# Shaping a nanobody against a YbaB/EbfC family protein

Our target was a YbaB/EbfC family nucleoid-associated protein from Micromonosporaceae.

Target sequence: MTENPLEELHKAYQQQRSLLAELRTQITDITVTAVSTRKEVSVTVNNTGVITDIKFLGSGYKRHNAKELSALVMQTIGEAKGKAQELSAELLAPFLPPGMDARRLMSGTVDVDAIAPPDGPRMPQAVREQLYR

Starting nanobody, numbered sequentially rather than by an antibody scheme: DVQLVESGGGLVQAGGSLRLSCAASGFTISEYNLYWGRQAPGKGREWVSFISAKGNITAYASSVKGRFTISRDNAKNTLYLQMNNLKPEDTALYYCAKIGGGSSSGPDSWGQGTQVTVSS

Backbone model:
Amino acid sequence: MTENPLEELHKAYQQQRSLLAELRTQITDITVTAVSTRKEVSVTVNNTGVITDIKFLGSGYKRHNAKELSALVMQTIGEAKGKAQELSAELLAPFLPPGMDARRLMSGTVDVDAIAPPDGPRMPQAVREQLYR
Amino acid sequence: DVQLVESGGGLVQAGGSLRLSCAASGFTISEYNLYWGRQAPGKGREWVSFISAKGNITAYASSVKGRFTISRDNAKNTLYLQMNNLKPEDTALYYCAKIGGGSSSGPDSWGQGTQVTVSS
């Protein structure tokens, strides 16, 4: 017995909304660690680029004066933050409407409810196409 | 043609260890970002671990951080996942994937996977 077409559309929409929420959770759970070229410093950031750890590796860091070490740490921070944004964007890109930059979503300024409202399909065409898969 | 072949899965007791391998052909692993994912029966795919093309950046899901280590051997064109202190909830089909080029690309190639089963 074939189900009501409106019920089938609603089920598909809810399944895709659940997938998007699951993907967002996995992305917000990411931690990224960057290691400097000579493996003297490591920096760990969360998915939004907040620094959660800095470690000095081995003893090579002791050959730097304070100014050099500060510059090395800042460079390593930049690499960690840049990759965190890039990785998160790569995981979200297939689900975004045309023209929306995944990197802006990873700043935390847009949420899944804005893209796929829980009350019904007012979503961009690209998201709707994923629901009918 | 791009191909990724996983191996090293099996049945292991909780608390045990396994090392997974992902042999790549048709591309050079040091030119691409690579990751491990997993899929448990009846669940969606879960992201596990990442390594950058340069190898200097790694990332882990919090559920495996401190227990799993991603690495690679460029000479063998092979990606690895060392899994320690395995738990029943780690039971899944594990696969490696290559992330395509471009700043907005997602995974574009993945293997068939290798089964890991952790018994209590």

All structures here were computed, so take every effect on binding as a prediction rather than a measurement.

## 1. D108P

We began in the binder's CDR3, where D108P replaced an aspartate that had no stable contact with the target. Predicted affinity was about the same.

Pro108 found no steady partner either, which may explain the result. Elsewhere, binder Glu46 settled against target Gln26, while binder Trp47 let go of target Leu87. The starting design remained the current lead.

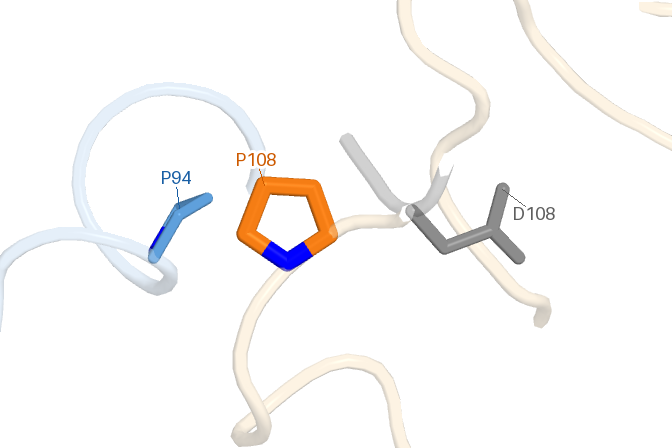
D108P near target Pro94, with the old side chain in gray, the new one in orange and the target in blue. Only one of the repeated predictions is pictured each time, with dashes for its possible hydrogen bonds; the text counts only contacts that most of the models share.

## 2. G102P+G106S

Next came two CDR3 glycines: Gly102 had no lasting target contact, and Gly106 grazed target Glu90. In terms of modelled binding, G102P+G106S was neither a gain nor a loss.

Neither new residue engaged the target steadily, and binder Ile99 lost its packing against Glu90, apparently at little cost. The pair was not kept.

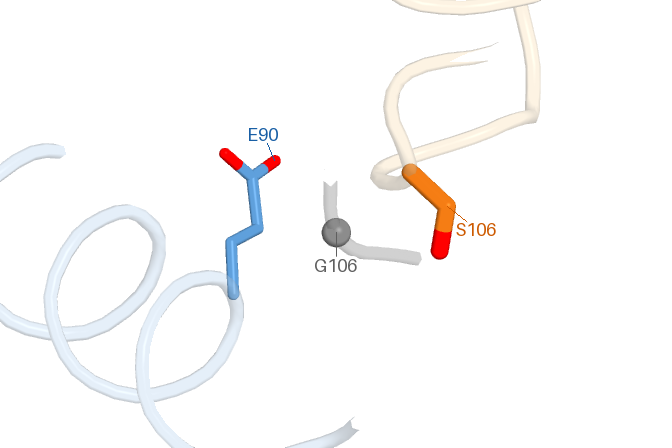
G106S beside target Glu90.

## 3. I57L+G102P

This variant paired G102P with I57L in CDR2, where Ile57 rested against target Ala34, Glu79 and Lys83. It was predicted to perform far worse than the current lead.

No reliable bound arrangement emerged. Since G102P had just been tolerated, suspicion fell on leucine, which branches farther from the backbone than isoleucine and may have fitted poorly. The current lead stood.

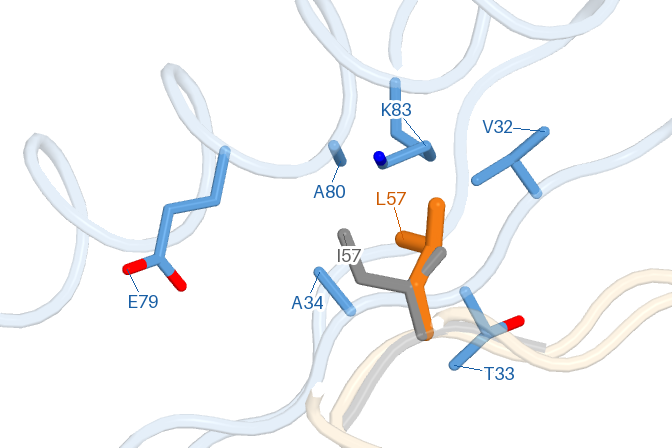
I57L laid onto the earlier pose, with target Val32, Thr33, Ala34, Glu79, Ala80 and Lys83.

## 4. F50R+N56S

Both mutations fell in CDR2. Phe50 lay against target Lys83 and Leu87, and Asn56 shared a backbone hydrogen bond with target Val35. In the calculations, F50R+N56S appeared to compromise binding severely.

The binder could not be placed with confidence, and the pair was dropped. Arginine would put a positive charge beside a lysine and a greasy leucine, a plausible mismatch, although N56S could also have contributed.

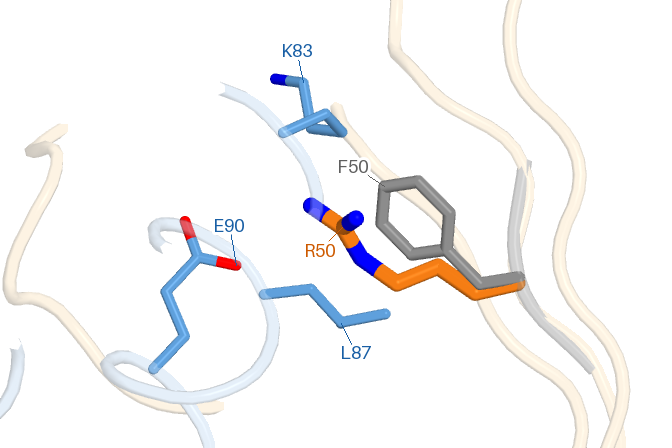
F50R overlaid on the earlier pose, with target Lys83, Leu87 and Glu90.

## 5. I57V+G102P

Here I57V trimmed one carbon from the side chain facing target Ala34, Glu79 and Lys83, while G102P again replaced the unengaged glycine. The prediction was a tighter binder, and this became the current lead.

Val57 kept Ala34 and Lys83, and Pro102 made no steady contact. Binder Lys54 gained a salt bridge to target Glu79, and binder Asn56 added a hydrogen bond to the backbone of target Val35. The binder's Arg45 and Phe50 lost contacts with target Gln26 and Lys83, respectively.

Only position 57 separated this variant from the third, so valine was clearly favored over leucine, perhaps because it branches near the backbone, as isoleucine does. The gain over the start, though, belonged to the pair.

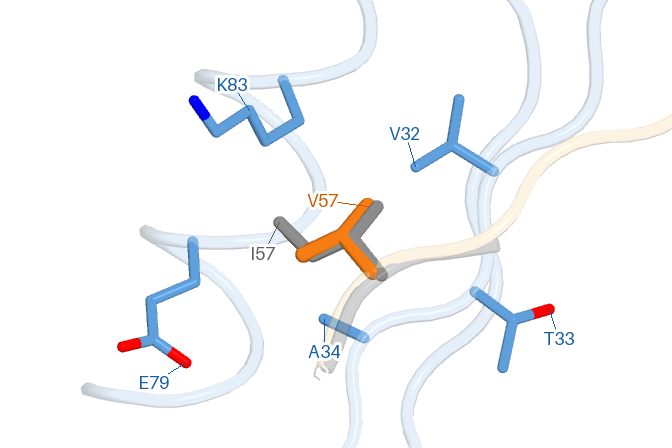
I57V among target Val32, Thr33, Ala34, Glu79 and Lys83.

## 6. V57I+A59L

V57I restored isoleucine beside target Ala34 and Lys83, and A59L enlarged a CDR2 alanine that sat against target Val32. With these mutations, the modelled interaction was badly undermined.

No convincing complex formed, and neither mutation was kept. Isoleucine had been tolerated before, so the likelier problem was leucine's bulk next to the paired backbones of binder and target.

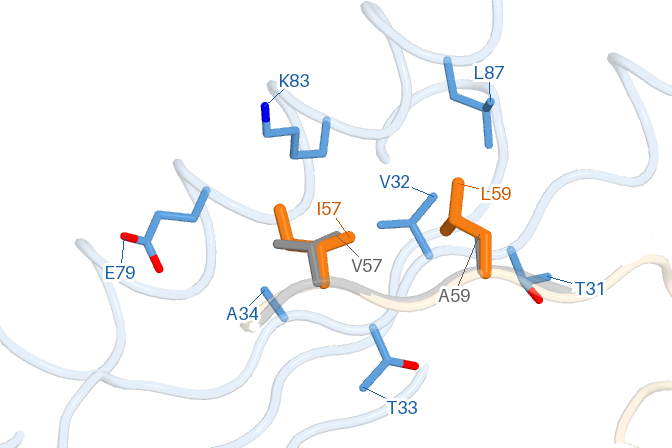
V57I+A59L laid onto the earlier pose, with target residues including Val32, Ala34, Lys83 and Leu87.

## 7. S52Y+A59T

Still in CDR2, S52Y replaced a serine that brushed target Lys83, and A59T altered the alanine on target Val32. Predicted affinity fell sharply.

The variant had no dependable pose and was set aside. Both side chains had grown, so crowding was plausible, but neither could be blamed alone.

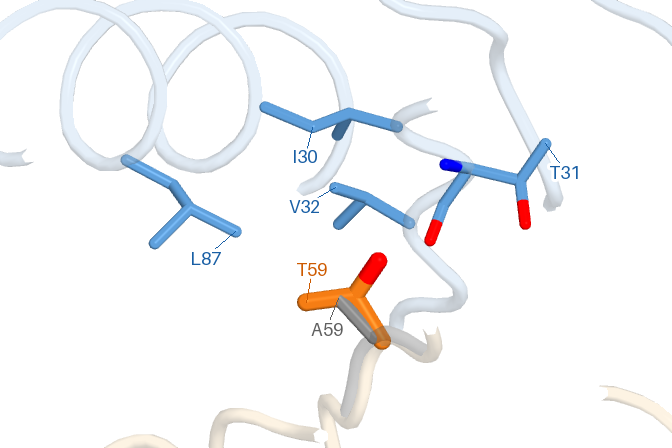
A59T overlaid on the earlier pose, with target Ile30, Thr31, Val32 and Leu87.

## 8. N56F

In the current lead, binder Asn56 hydrogen-bonded to the backbone of target Val35 and to target Glu79. In terms of predicted binding, N56F was a large step backward.

The binder's placement became uncertain, and Asn56 stayed. A phenyl ring cannot replace an amide's hydrogen bonds, so their loss, perhaps with the added bulk, was the likely cause.

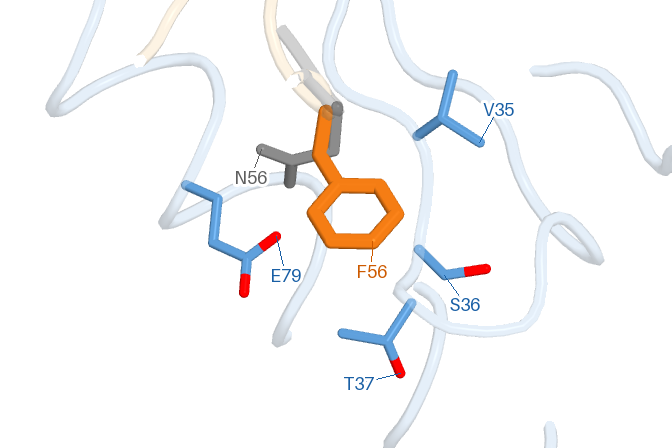
N56F with target Val35, Ser36, Thr37 and Glu79.

## 9. I99P

Back in CDR3, I99P replaced an isoleucine that leaned on target Glu90. This variant was predicted to perform better than the current lead, and took its place.

Pro99 only skimmed Glu90, but binder Phe50 regained its packing on target Lys83. Proline restricts the backbone, so the benefit may have come through loop shape more than direct contact.

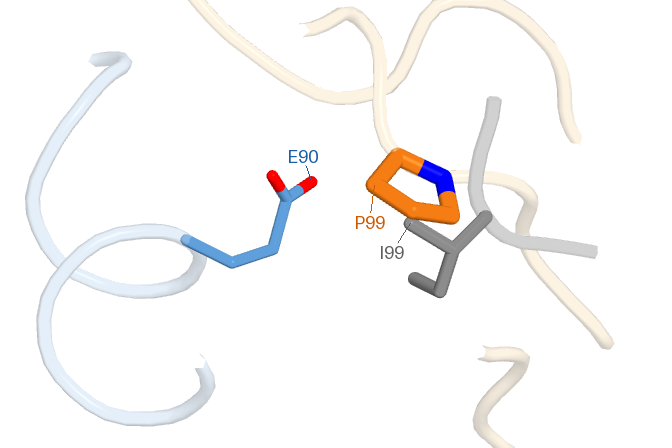
I99P beside target Glu90.

## 10. P107G

P107G removed a CDR3 proline that lightly touched target Glu90. By the computation, it appeared to weaken binding greatly.

Gly107 had no steady contact. Binder Tyr35 came off target Glu90 and binder Phe50 off target Lys83, although binder Tyr60 gained a backbone hydrogen bond with target Thr31. Glycine may have loosened a loop that supported neighboring contacts. Pro107 was retained.

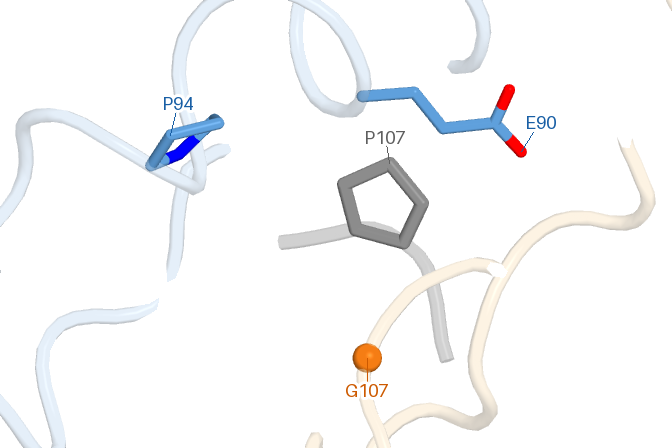
P107G with target Glu90 and Pro94.

## 11. S52Y+P99R

By now, binder Ser52 packed against target Lys83, while binder Pro99 just reached target Glu90. With S52Y+P99R, the binder was expected to be much looser than the current lead.

The pose shifted. Tyr52 packed against target Lys83 and Leu87 and hydrogen-bonded to their backbones, while Arg99 grazed Glu90 and Leu91. Binder Val57 and Tyr60 also gained contacts, but the binder's Asn33, Tyr35 and Phe50 lost theirs with target Glu86, Glu90 and Lys83, respectively. The new contacts apparently did not repay the disruption, which either mutation could have caused. Neither was kept.

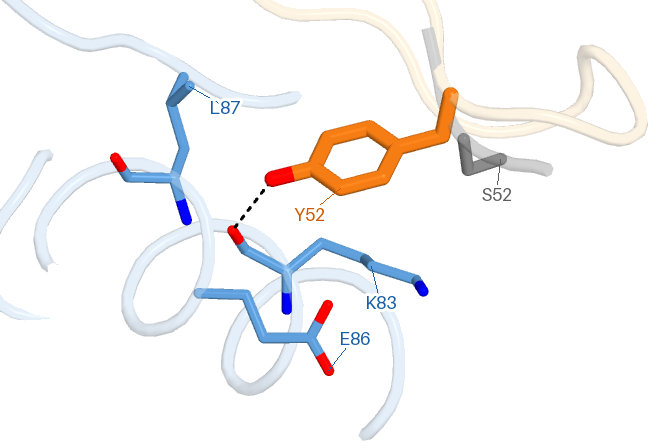
S52Y with target Lys83, Glu86 and Leu87.

## 12. S52K+P102T

S52K changed the same serine on target Lys83, and P102T replaced a proline that had come to rest against target Arg103. Together they severely undermined the predicted interaction.

No trustworthy pose remained, and the current lead stood. Lysine may have crowded or repelled Lys83, but losing the proline could also have mattered.

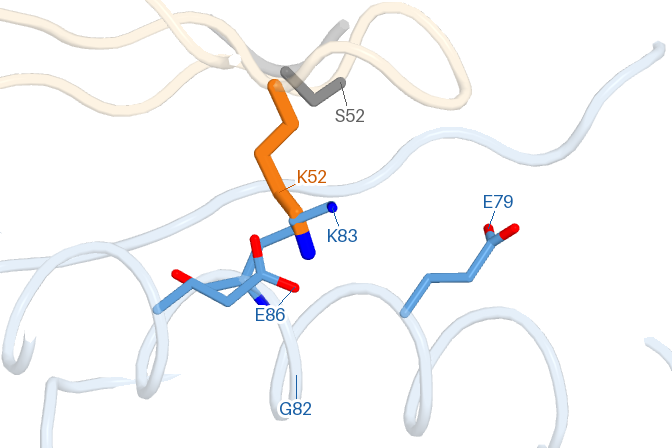
S52K laid onto the earlier pose, with target Glu79, Gly82, Lys83 and Glu86.

## 13. A59N

A59N changed only the binder alanine facing target Val32. Computed affinity dropped steeply.

The binder found no well-defined position, and Ala59 stayed. Asparagine is larger and polar, probably a poor match for a snug, nonpolar spot.

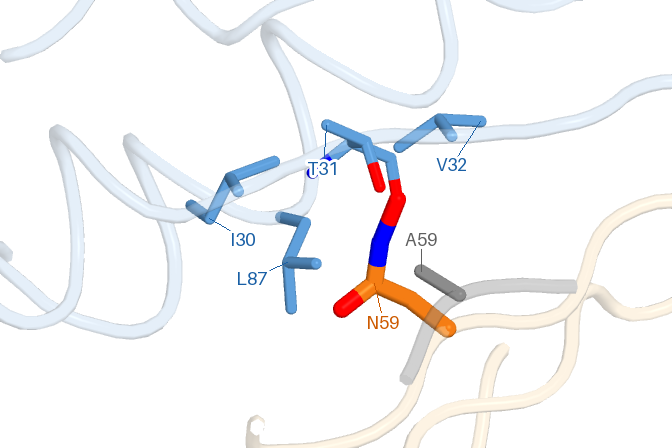
A59N with target Ile30, Thr31, Val32 and Leu87.

## 14. G106S+D108P

Two CDR3 mutations returned together. Gly106 now brushed target Glu90 and Pro94, and Asp108 still had no stable partner. In terms of predicted binding, G106S+D108P was an improvement, and it became the current lead.

Ser106 made no steady contact and Pro108 only grazed Pro94, so contacts did not explain the gain. Both mutations had appeared in neutral variants earlier; their combination, or the changed loop around them, may have favored a useful conformation.

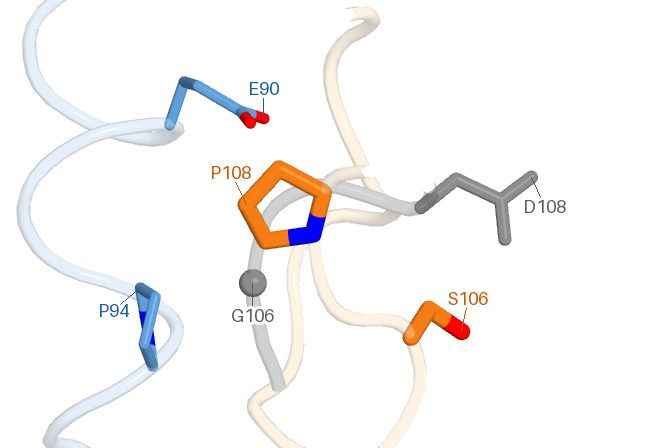
G106S+D108P near target Glu90 and Pro94, with the old binder laid onto the new pose.

## 15. V57W

V57W put tryptophan where the binder's valine met target Ala34 and Lys83. The variant was predicted to perform far worse than the current lead.

It yielded no credible complex, and valine stayed. A site that had rejected leucine probably could not accommodate a broad indole ring either.

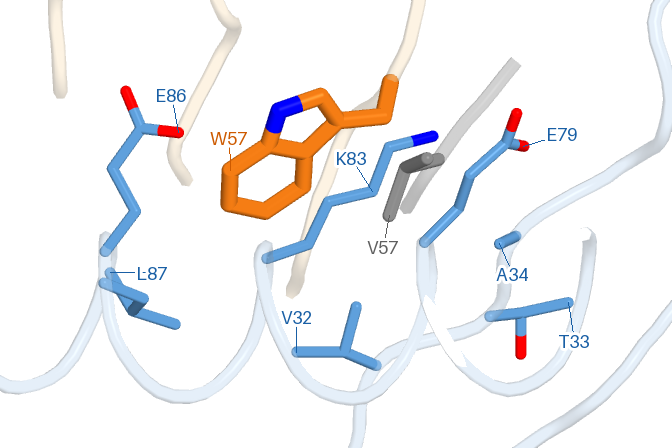
V57W with target residues including Val32, Ala34, Glu79 and Lys83.

## 16. A59M

A59M swapped the binder's methyl group on target Val32 for a long, flexible side chain. In the modelling, it appeared to compromise binding heavily, and it was not kept.

Met59 still touched Val32 and also reached target Lys83 and Leu87, so the contacts alone did not account for the loss. Flexibility may have let methionine squeeze in, at the cost of strain.

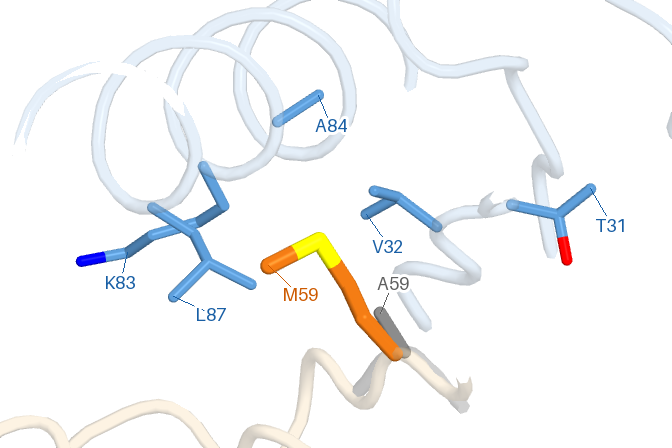
A59M with target Thr31, Val32, Lys83, Ala84 and Leu87.

## The resulting design

The best design was variant 14, carrying I57V+I99P+G102P+G106S+D108P. It was predicted to bind far better than the start, with moderate confidence in its interface.

Final sequence: DVQLVESGGGLVQAGGSLRLSCAASGFTISEYNLYWGRQAPGKGREWVSFISAKGNVTAYASSVKGRFTISRDNAKNTLYLQMNNLKPEDTALYYCAKPGGPSSSSPPSWGQGTQVTVSS

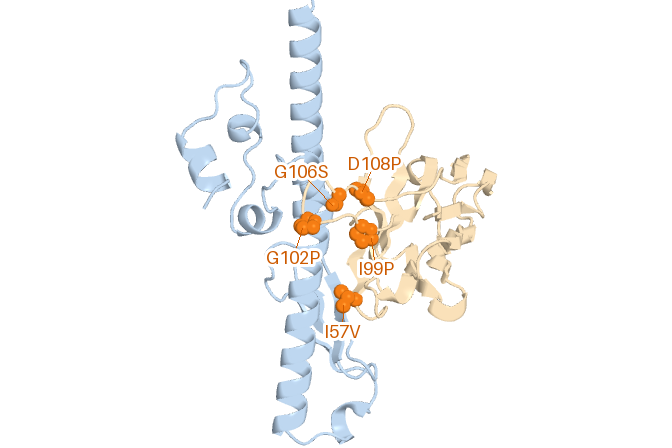
The final complex, with the target in pale blue, the binder in pale orange and side chains that differ from the start as orange spheres.

## What this target wanted

The predictions favored a CDR2 paired with the target's strand, with binder Asn56 and Thr58 bonding backbone to backbone with Val35 and Thr33. Around that pairing, they favored a hydrogen-bonding amide at 56, a compact beta-branched residue at 57 and tiny alanine at 59.

The binder's aromatic Trp47 and Phe50 covered target Ile30, Lys83, Leu87 and Leu91. Its polar Asn33, Arg45, Ser62 and Lys65 hydrogen-bonded to target Glu86, Gln26, Asp29 and Thr31, although of these six binder positions only Phe50 was varied. In CDR3, the predictions favored a proline-rich loop, with Pro99 against target Glu90 and Ser104 engaging target Ala93, Pro94 and Leu96.

They disfavored every enlargement tried at binder position 59, leucine or tryptophan at 57, phenylalanine at 56 and glycine at 107. Arginine at 50 and large residues at 52 also looked risky, though they appeared only in pairs. Above all, the predictions favored a close fit in CDR2 over bigger side chains reaching for extra contacts.